User: How can a small protein grip a surface where exposed nonpolar side chains lie among charged and polar ones? It has to cover the greasy parts without leaving buried polar groups short of partners. My target is ribosomal RNA small subunit methyltransferase D from Pseudomonadota.

Target sequence: MKPGIRIIGGRFRGRKIPVPDCPGLRPTTDRVRETLFNWLMPRMHEARCLDAFAGSGALGFEALSRGANAVVMLEKDAKAHASLQRVAETLKRPELQIIKTDTCIYLAEASTAFDIIFLDPPYHAGLLESCLAHIEKNRLLTAEGVLYVEAAAPLSPPAAFQVLREGRAGLSHYALWIWSR

Starting minibinder, 68 residues: MIYYFYFEDEDGKRYRVRFRYDPGSADAERQAQRLRLLLRALKGLEKGFVTPAEFMRFLREYRIDVQQ

Predicted structure:
């Protein structure tokens, strides 16, 4: 088993999280996570967060560690989901919810808004566009909420959103987007 | 209006944050949003989720006035 990722800050700083051996699973790098959570710091306290493509849980567990009031993690792969559950059992935080589901199905049916949504879908699918459409239609981002988006190609927000922050690490492009209005 | 907030670093040094808010200005909503971010960050500091060093970096990045 390769070494896992490490929670960078908050109440679980230093805790190792395993990376399950799943095809196509690629955790966000430590550098990107550090930059992202520096950007999110003034928004984390009492935030309701969605980790829409949880994978290893790098983003969702970090948000939990940093004081999010609720963290929902979505993962459709059985092996990755089981790994998330094992970690959750060691943390014993009631604000953490892990759901084995398809993200597009979840977003299409959801009605509760989040303050922070992490959208790090597999790079080879048009999932980002579908997720954004559901988030807009169902108003799943609060008025002052932020979206984290990551892709293997340059990112342009649709008209409903505008760029708050953006960056690049290797071939990955990432950004924080907010409502345009 | 001018709001003042105080905090201490790990060495016990005290700092004053000054935040100017003009509700009559053309950018009052932007100012209100910045104030809400400041207050949330301050709550994170008070609850121990944010270190004083992280809070200082936030103040500098958002160009919020702070003095010892």
């Amino acid at each position: 088993m390769k070494p896992g990722i490490r929670i960078i800050g908050g109440r679980f700083r230093g805790r190792k999280i395993p990376v399950p051996d799943c095809p196509g699973l690629r955790p966000t790098t430590d550098r990107v996570r550090e930059t992202l959570f520096n950007w999110l710091m003034p928004r984390m306290h009492e935030a309701r967060c969605l980790d829409a493509f949880a994978g290893s849980g790098a983003l969702g567990f970090e948000a939990l560690s940093r004081g999010a009031n609720a963290v929902v993690m979505l993962e459709k792969d059985a092996k990755a989901h089981a790994s998330l559950q094992r970690v959750a059992e060691t943390l014993k935080r009631p604000e953490l919810q892990i759901i084995k589901t398809d993200t597009c199905i979840y977003l299409a049916e959801a009605s509760t808004a989040f303050d922070i949504i992490f959208l790090d879908p597999p790079y080879h699918a048009g999932l980002l566009e579908s997720c954004l459409a559901h988030i807009e239609k169902n108003r799943l981002l609060t008025a002052e909420g932020v979206l984290y988006v990551e892709a293997a190609a340059p990112l342009s927000p649709p008209a409903a959103f505008q760029v708050l922050r953006e960056g690049r690490a290797g071939l990955s492009h990432y950004a924080l987007w907010i409502w345009s209005r | 209006m001018i709001y003042y907030f105080y905090f201490e670093d790990e060495d016990g040094k005290r700092y004053r944050v000054r935040f100017r808010y003009d509700p009559g200005s053309a950018d009052a909503e932007r100012q209100a949003q910045r104030l809400r971010l400041l207050l949330r960050a301050l709550k994170g500091l008070e609850k121990g989720f944010v270190t004083p060093a992280e809070f200082m970096r936030f103040l500098r990045e958002y160009r919020i006035d702070v003095q010892q």

Reply: The binder meets this surface with two helices and the loop between them. Each design is made from the best one so far, the template, and compared with it. All structures and outcomes here are computed predictions, untested by experiment.

User: What does L37->E + A41->I do?

Reply: Both sit in the binder's first helix, L37 against target P42 and R43, and A41 against target M41 and P42. The pair is predicted to impair binding, so the starting design stays. No reliable binding arrangement emerges. Glutamate may sacrifice nonpolar contact, or isoleucine may crowd the helix, but their effects cannot be separated.

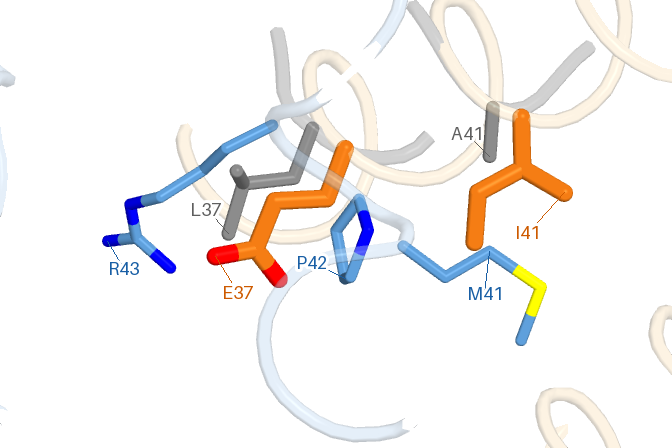
Binder L37->E + A41->I beside target M41, P42 and R43, with old side chains gray, new ones orange and target residues blue. These views use one predicted model apiece and draw its polar contacts as dashes; the description keeps to bonds found in a majority of the models.

User: What about V50->W?

Reply: V50, in the binder's loop, touches only target M41. This design is predicted to bind far more tightly and becomes the template. W50 reaches target F37, M41, M44 and R66, suggesting that its broad ring covers a nonpolar patch that valine cannot span. Elsewhere, binder F49 gains a backbone-mediated hydrogen bond with target R66, while binder E54 gains one with target N38 and a salt bridge to R66. Binder E29 also no longer lies near the like charge of target E144.

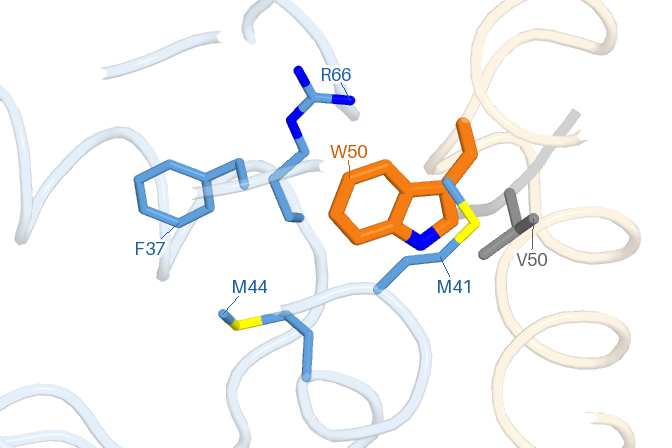
Binder V50->W with target F37, M41, M44 and R66.

User: And A41->K?

Reply: The binder's alanine lies against target M41 and P42. Lysine brings a large predicted loss, and the binder cannot be placed with confidence. A long, charged side chain probably fits poorly where a methyl group meets nonpolar neighbors. Limited room would also fit the earlier isoleucine result.

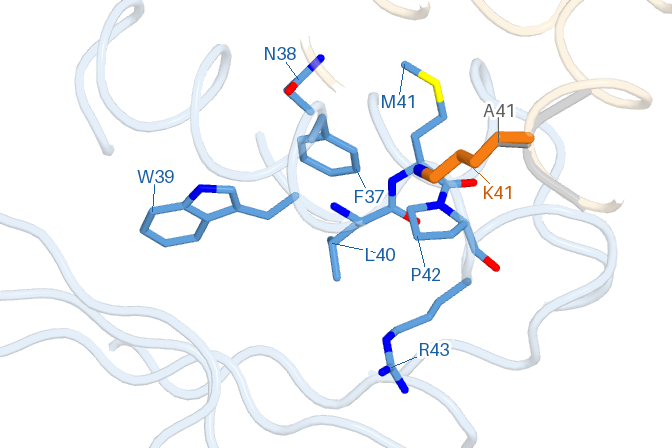
Binder A41->K, laid onto the template's pose, with target residues F37 through R43.

User: How does R40->M + E54->S fare?

Reply: Binder R40 touches target P42 and hydrogen-bonds to the backbone of R43 and H45. E54, in the binder's second helix, engages target N38 and R66. The design comes out far behind in the prediction, with no dependable pose. Methionine cannot donate arginine's hydrogen bonds and serine cannot form a salt bridge, so either could contribute.

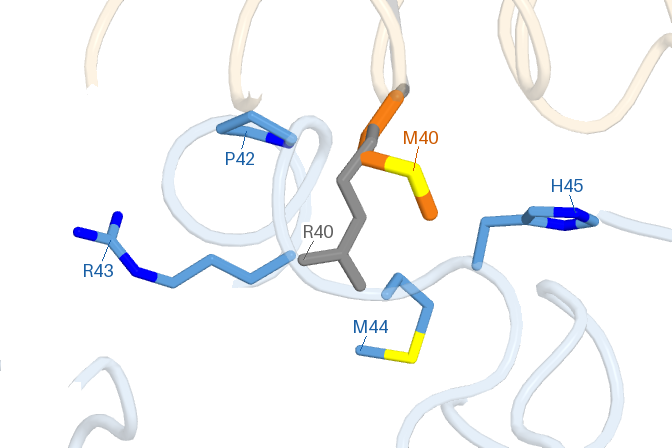
Binder R40->M near target P42, R43, M44 and H45.

User: What happens with Q33->S + K43->R + W50->I + E61->F?

Reply: In the template, Q33 grazes target E144, K43 rests on target H45, W50 covers the nonpolar patch, and E61 hydrogen-bonds to target W39. The combination scores far below the template, and its contacts are uncertain. Losing the broad ring is a plausible cause, though the other substitutions could matter too.

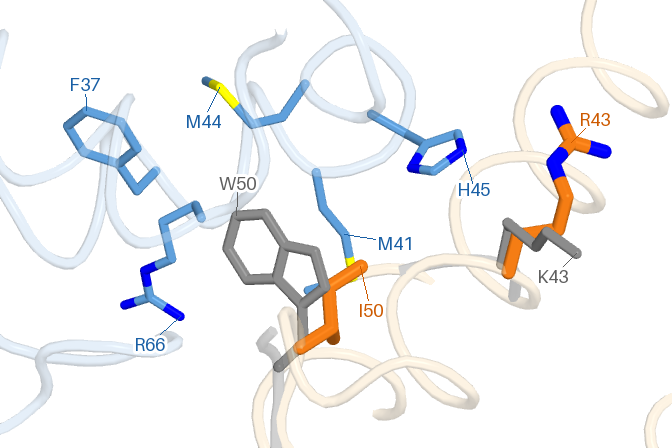
Binder W50->I + K43->R, laid onto the template's pose, with target F37, M41, M44, H45 and R66.

User: What about R57->E alone?

Reply: From the binder's second helix, R57 hydrogen-bonds to target T35 and leans on N38. Reversing its charge is predicted to weaken binding. Glutamate still touches target N38 but loses the bond to T35, perhaps because it is shorter and cannot donate a hydrogen bond.

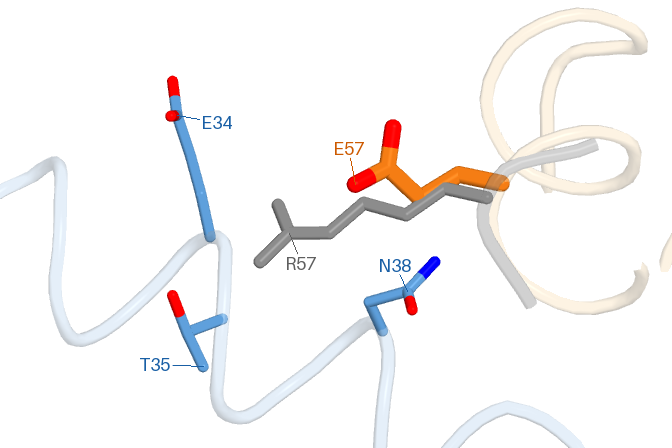
Binder R57->E with target E34, T35 and N38.

User: And Q33->T + F58->I?

Reply: Binder Q33 only brushes target E144, whereas F58, in the second helix, lies over target M41 and P42. The predicted loss is large, and no pose is well defined. Isoleucine is hydrophobic too, but its branched shape may be a poor replacement for a flat ring. An effect of the threonine cannot be excluded.

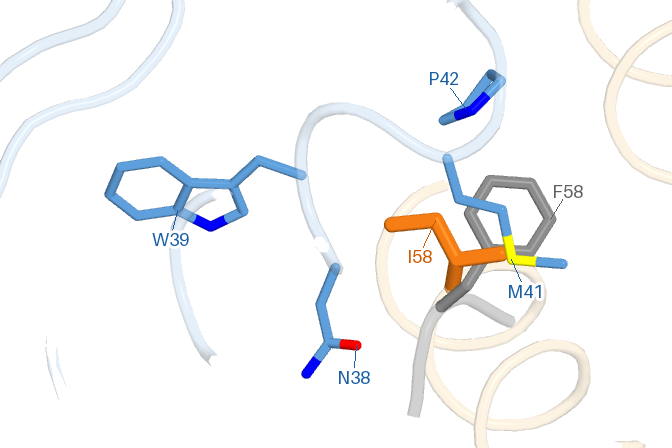
Binder F58->I beside target N38, W39, M41 and P42.

User: What comes of R36->E + E54->R + F58->Q + E61->K?

Reply: Binder R36 and E54 form salt bridges with target E144 and R66, respectively. F58 covers target M41 and P42, and E61 bonds to target W39. This design is predicted to bind far more weakly, and its placement is unresolved. Both salt bridges would become like-charge pairs, and a nonpolar ring gives way to an amide, so several penalties may add up.

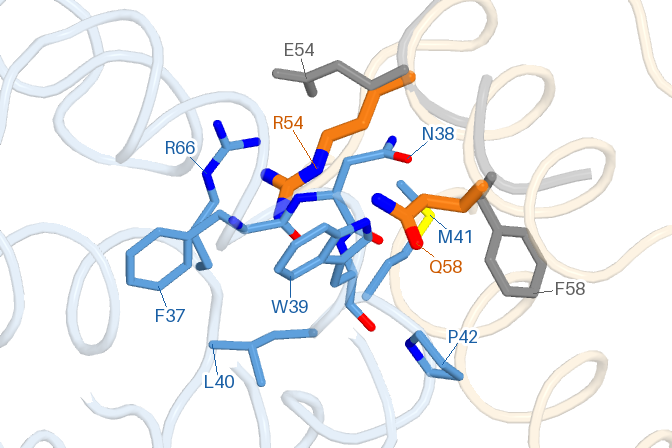
Binder E54->R + F58->Q, laid onto the template's pose, with target N38, M41, P42 and R66.

User: How about W50->M + R57->S?

Reply: Binder W50 spans target F37, M41, M44 and R66, while R57 meets target T35 and N38. The pair falls far behind in the prediction, leaving no trustworthy contacts to inspect. Flexible methionine probably covers the patch less well, and serine is probably too short to reach target T35.

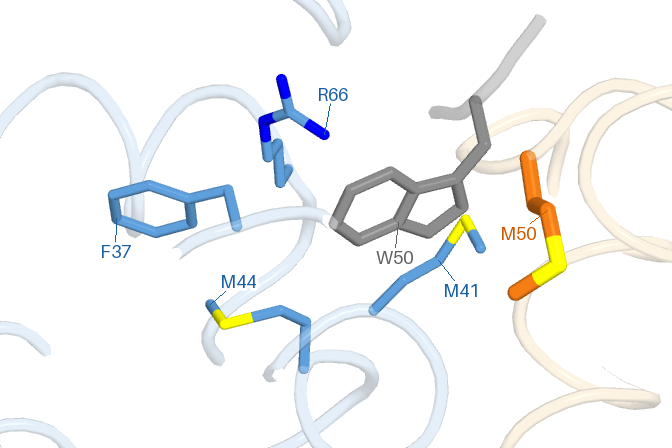
Binder W50->M among target F37, M41, M44 and R66.

User: What does Q33->K + R40->Q + W50->Q + E54->R do?

Reply: Binder Q33 skims target E144, R40 bonds to the target backbone, W50 occupies the nonpolar patch, and E54 pairs with target R66. The set is predicted to impair binding greatly, with no convincing pose. Possible reasons include a polar amide on the patch, a shorter donor at binder position 40, and a positive charge facing target R66.

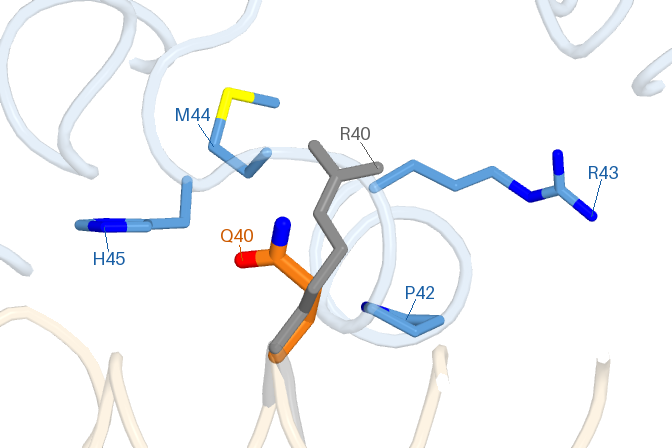
Binder R40->Q, laid onto the template's pose, with target P42, R43, M44 and H45.

User: And K43->R + F58->L?

Reply: Binder K43 contacts target H45, and F58 contacts target M41 and P42. The design scores far below the template. Both new side chains keep the same partners, although binder Y62 loses a hydrogen bond to the backbone of target W39. These contacts do not readily explain so large a loss.

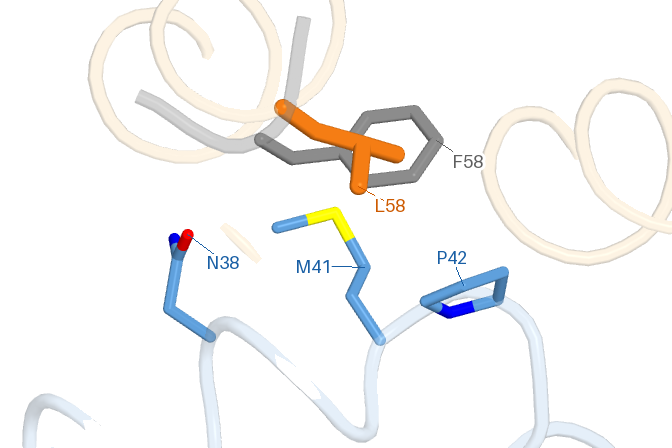
Binder F58->L with target N38, M41 and P42.

User: What happens with W50->Y + Y62->F?

Reply: Binder W50 sits on the nonpolar patch. Y62, in the second helix, bonds to the backbone of target W39 and touches P42 and R165. This design comes out ahead in the prediction, and both substitutions enter the template.

Y50 keeps tryptophan's partners and adds a hydrogen bond to the backbone of target F37. F62 retains only target P42, and binder F49 gains a backbone-to-backbone bond with target G10. The new bonds may outweigh those lost, but neither substitution is tested alone.

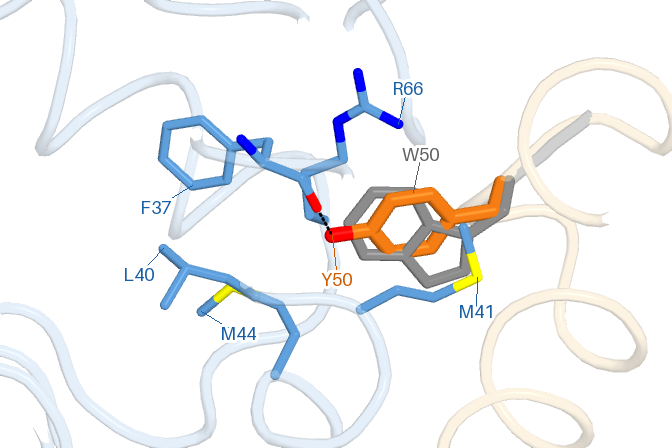
Binder W50->Y with target F37, L40, M41, M44 and R66.

User: What about L37->F + K47->A + F49->Y + Y50->W?

Reply: Binder L37 touches target P42 and R43, and K47 touches target H45. F49 lies against target R11, R66 and G67, while Y50 covers the patch and bonds to target F37. The combination is predicted to improve binding and becomes the template.

Binder F37 keeps leucine's partners and also reaches target E144, to which binder Q33 now hydrogen-bonds. Binder A47 has no lasting contact, but Y49 picks up target H45. W50 covers the same patch, while the bonds to target G10 and F37 disappear, as does binder A41's contact with target P42. Wider aromatic coverage may compensate, so this does not establish that tryptophan beats tyrosine.

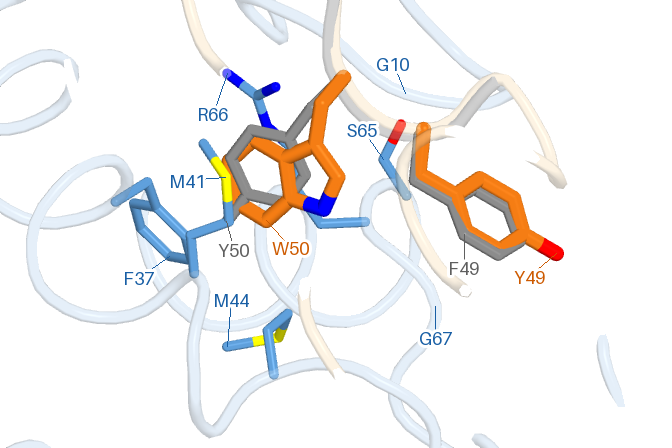
Binder F49->Y + Y50->W with target G10, F37, M41, M44, R66 and G67.

User: How does R57->Y fare?

Reply: Binder R57 still bonds to target T35 and rests against N38. Tyrosine gives a predicted loss. It keeps the N38 contact but not the T35 bond, and binder E54 loses its bond with target N38. As with glutamate, the result suggests that arginine's long, flexible hydrogen-bond donor suits this spot.

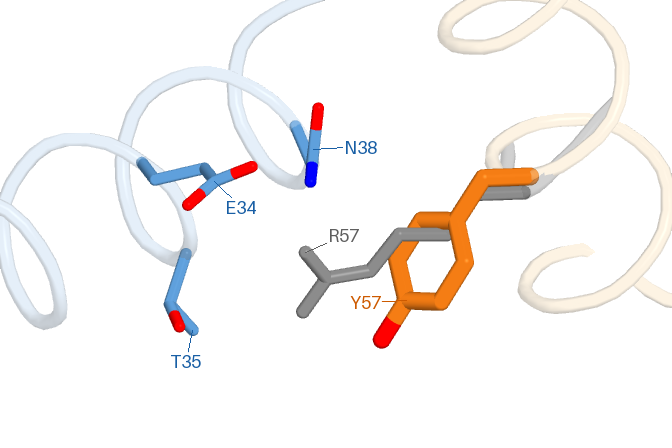
Binder R57->Y near target E34, T35 and N38.

User: And R40->M + Y49->W + R57->E + F58->W?

Reply: Binder R40 bonds to the backbone of target R43 and H45, and Y49 contacts target R11, H45, R66 and G67. R57 bonds to target T35, and F58 covers target M41 and P42. The design is predicted to bind much more weakly.

M40 touches target P42 and H45 without arginine's bonds, E57 only grazes target N38, and binder Q33 loses its bond to target E144. W49 does gain a hydrogen bond to target H45, and W58 reaches target N38, but these additions apparently cannot offset the losses.

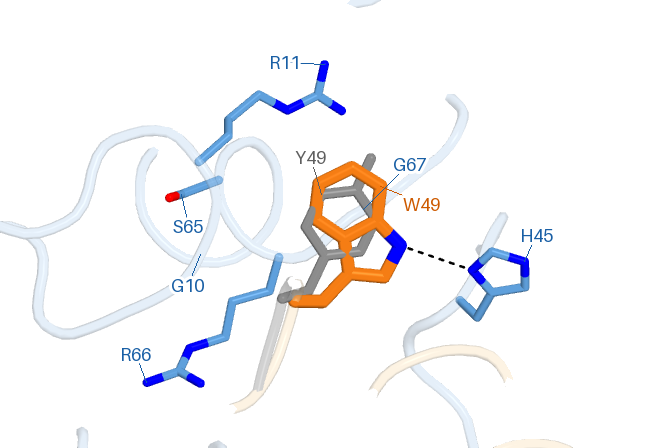
Binder Y49->W with target G10, R11, H45, R66 and G67.

User: Which design is best overall?

Reply: It carries L37->F + K47->A + F49->Y + V50->W + Y62->F relative to the start, scores far above that design, and has a confidently predicted interface.

Its sequence: MIYYFYFEDEDGKRYRVRFRYDPGSADAERQAQRLRFLLRALKGLEAGYWTPAEFMRFLREFRIDVQQ

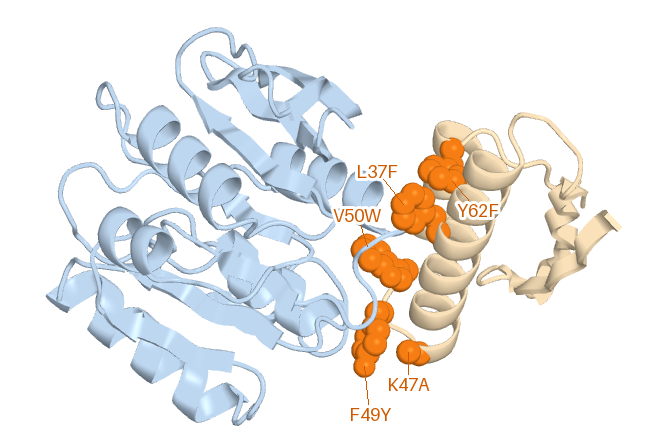
The whole final complex, with the target pale blue, the binder pale orange and side chains that differ from the start as orange spheres.

User: So what does this target want from a binder?

Reply: Above all, the predictions favor a large aromatic residue, tryptophan or tyrosine, at binder position 50, covering target F37, M41, M44 and R66. Beside target M41, they favor a small alanine at binder position 41 and phenylalanine at 58, although F58 is only ever replaced alongside other residues. Binder F37, Y49 and F62 extend the aromatic contact, with their individual contributions unresolved.

Around that center, the predictions favor matched polar partners, most directly binder R57 for target T35. Combined substitutions also support keeping binder R40 for the target backbone at R43 and H45, binder E54 for target R66 and, more tentatively, binder R36 for target E144. They argue against bulk or charge at binder position 41, nonaromatic residues at 50 or 58, and removing or reversing the surrounding charges.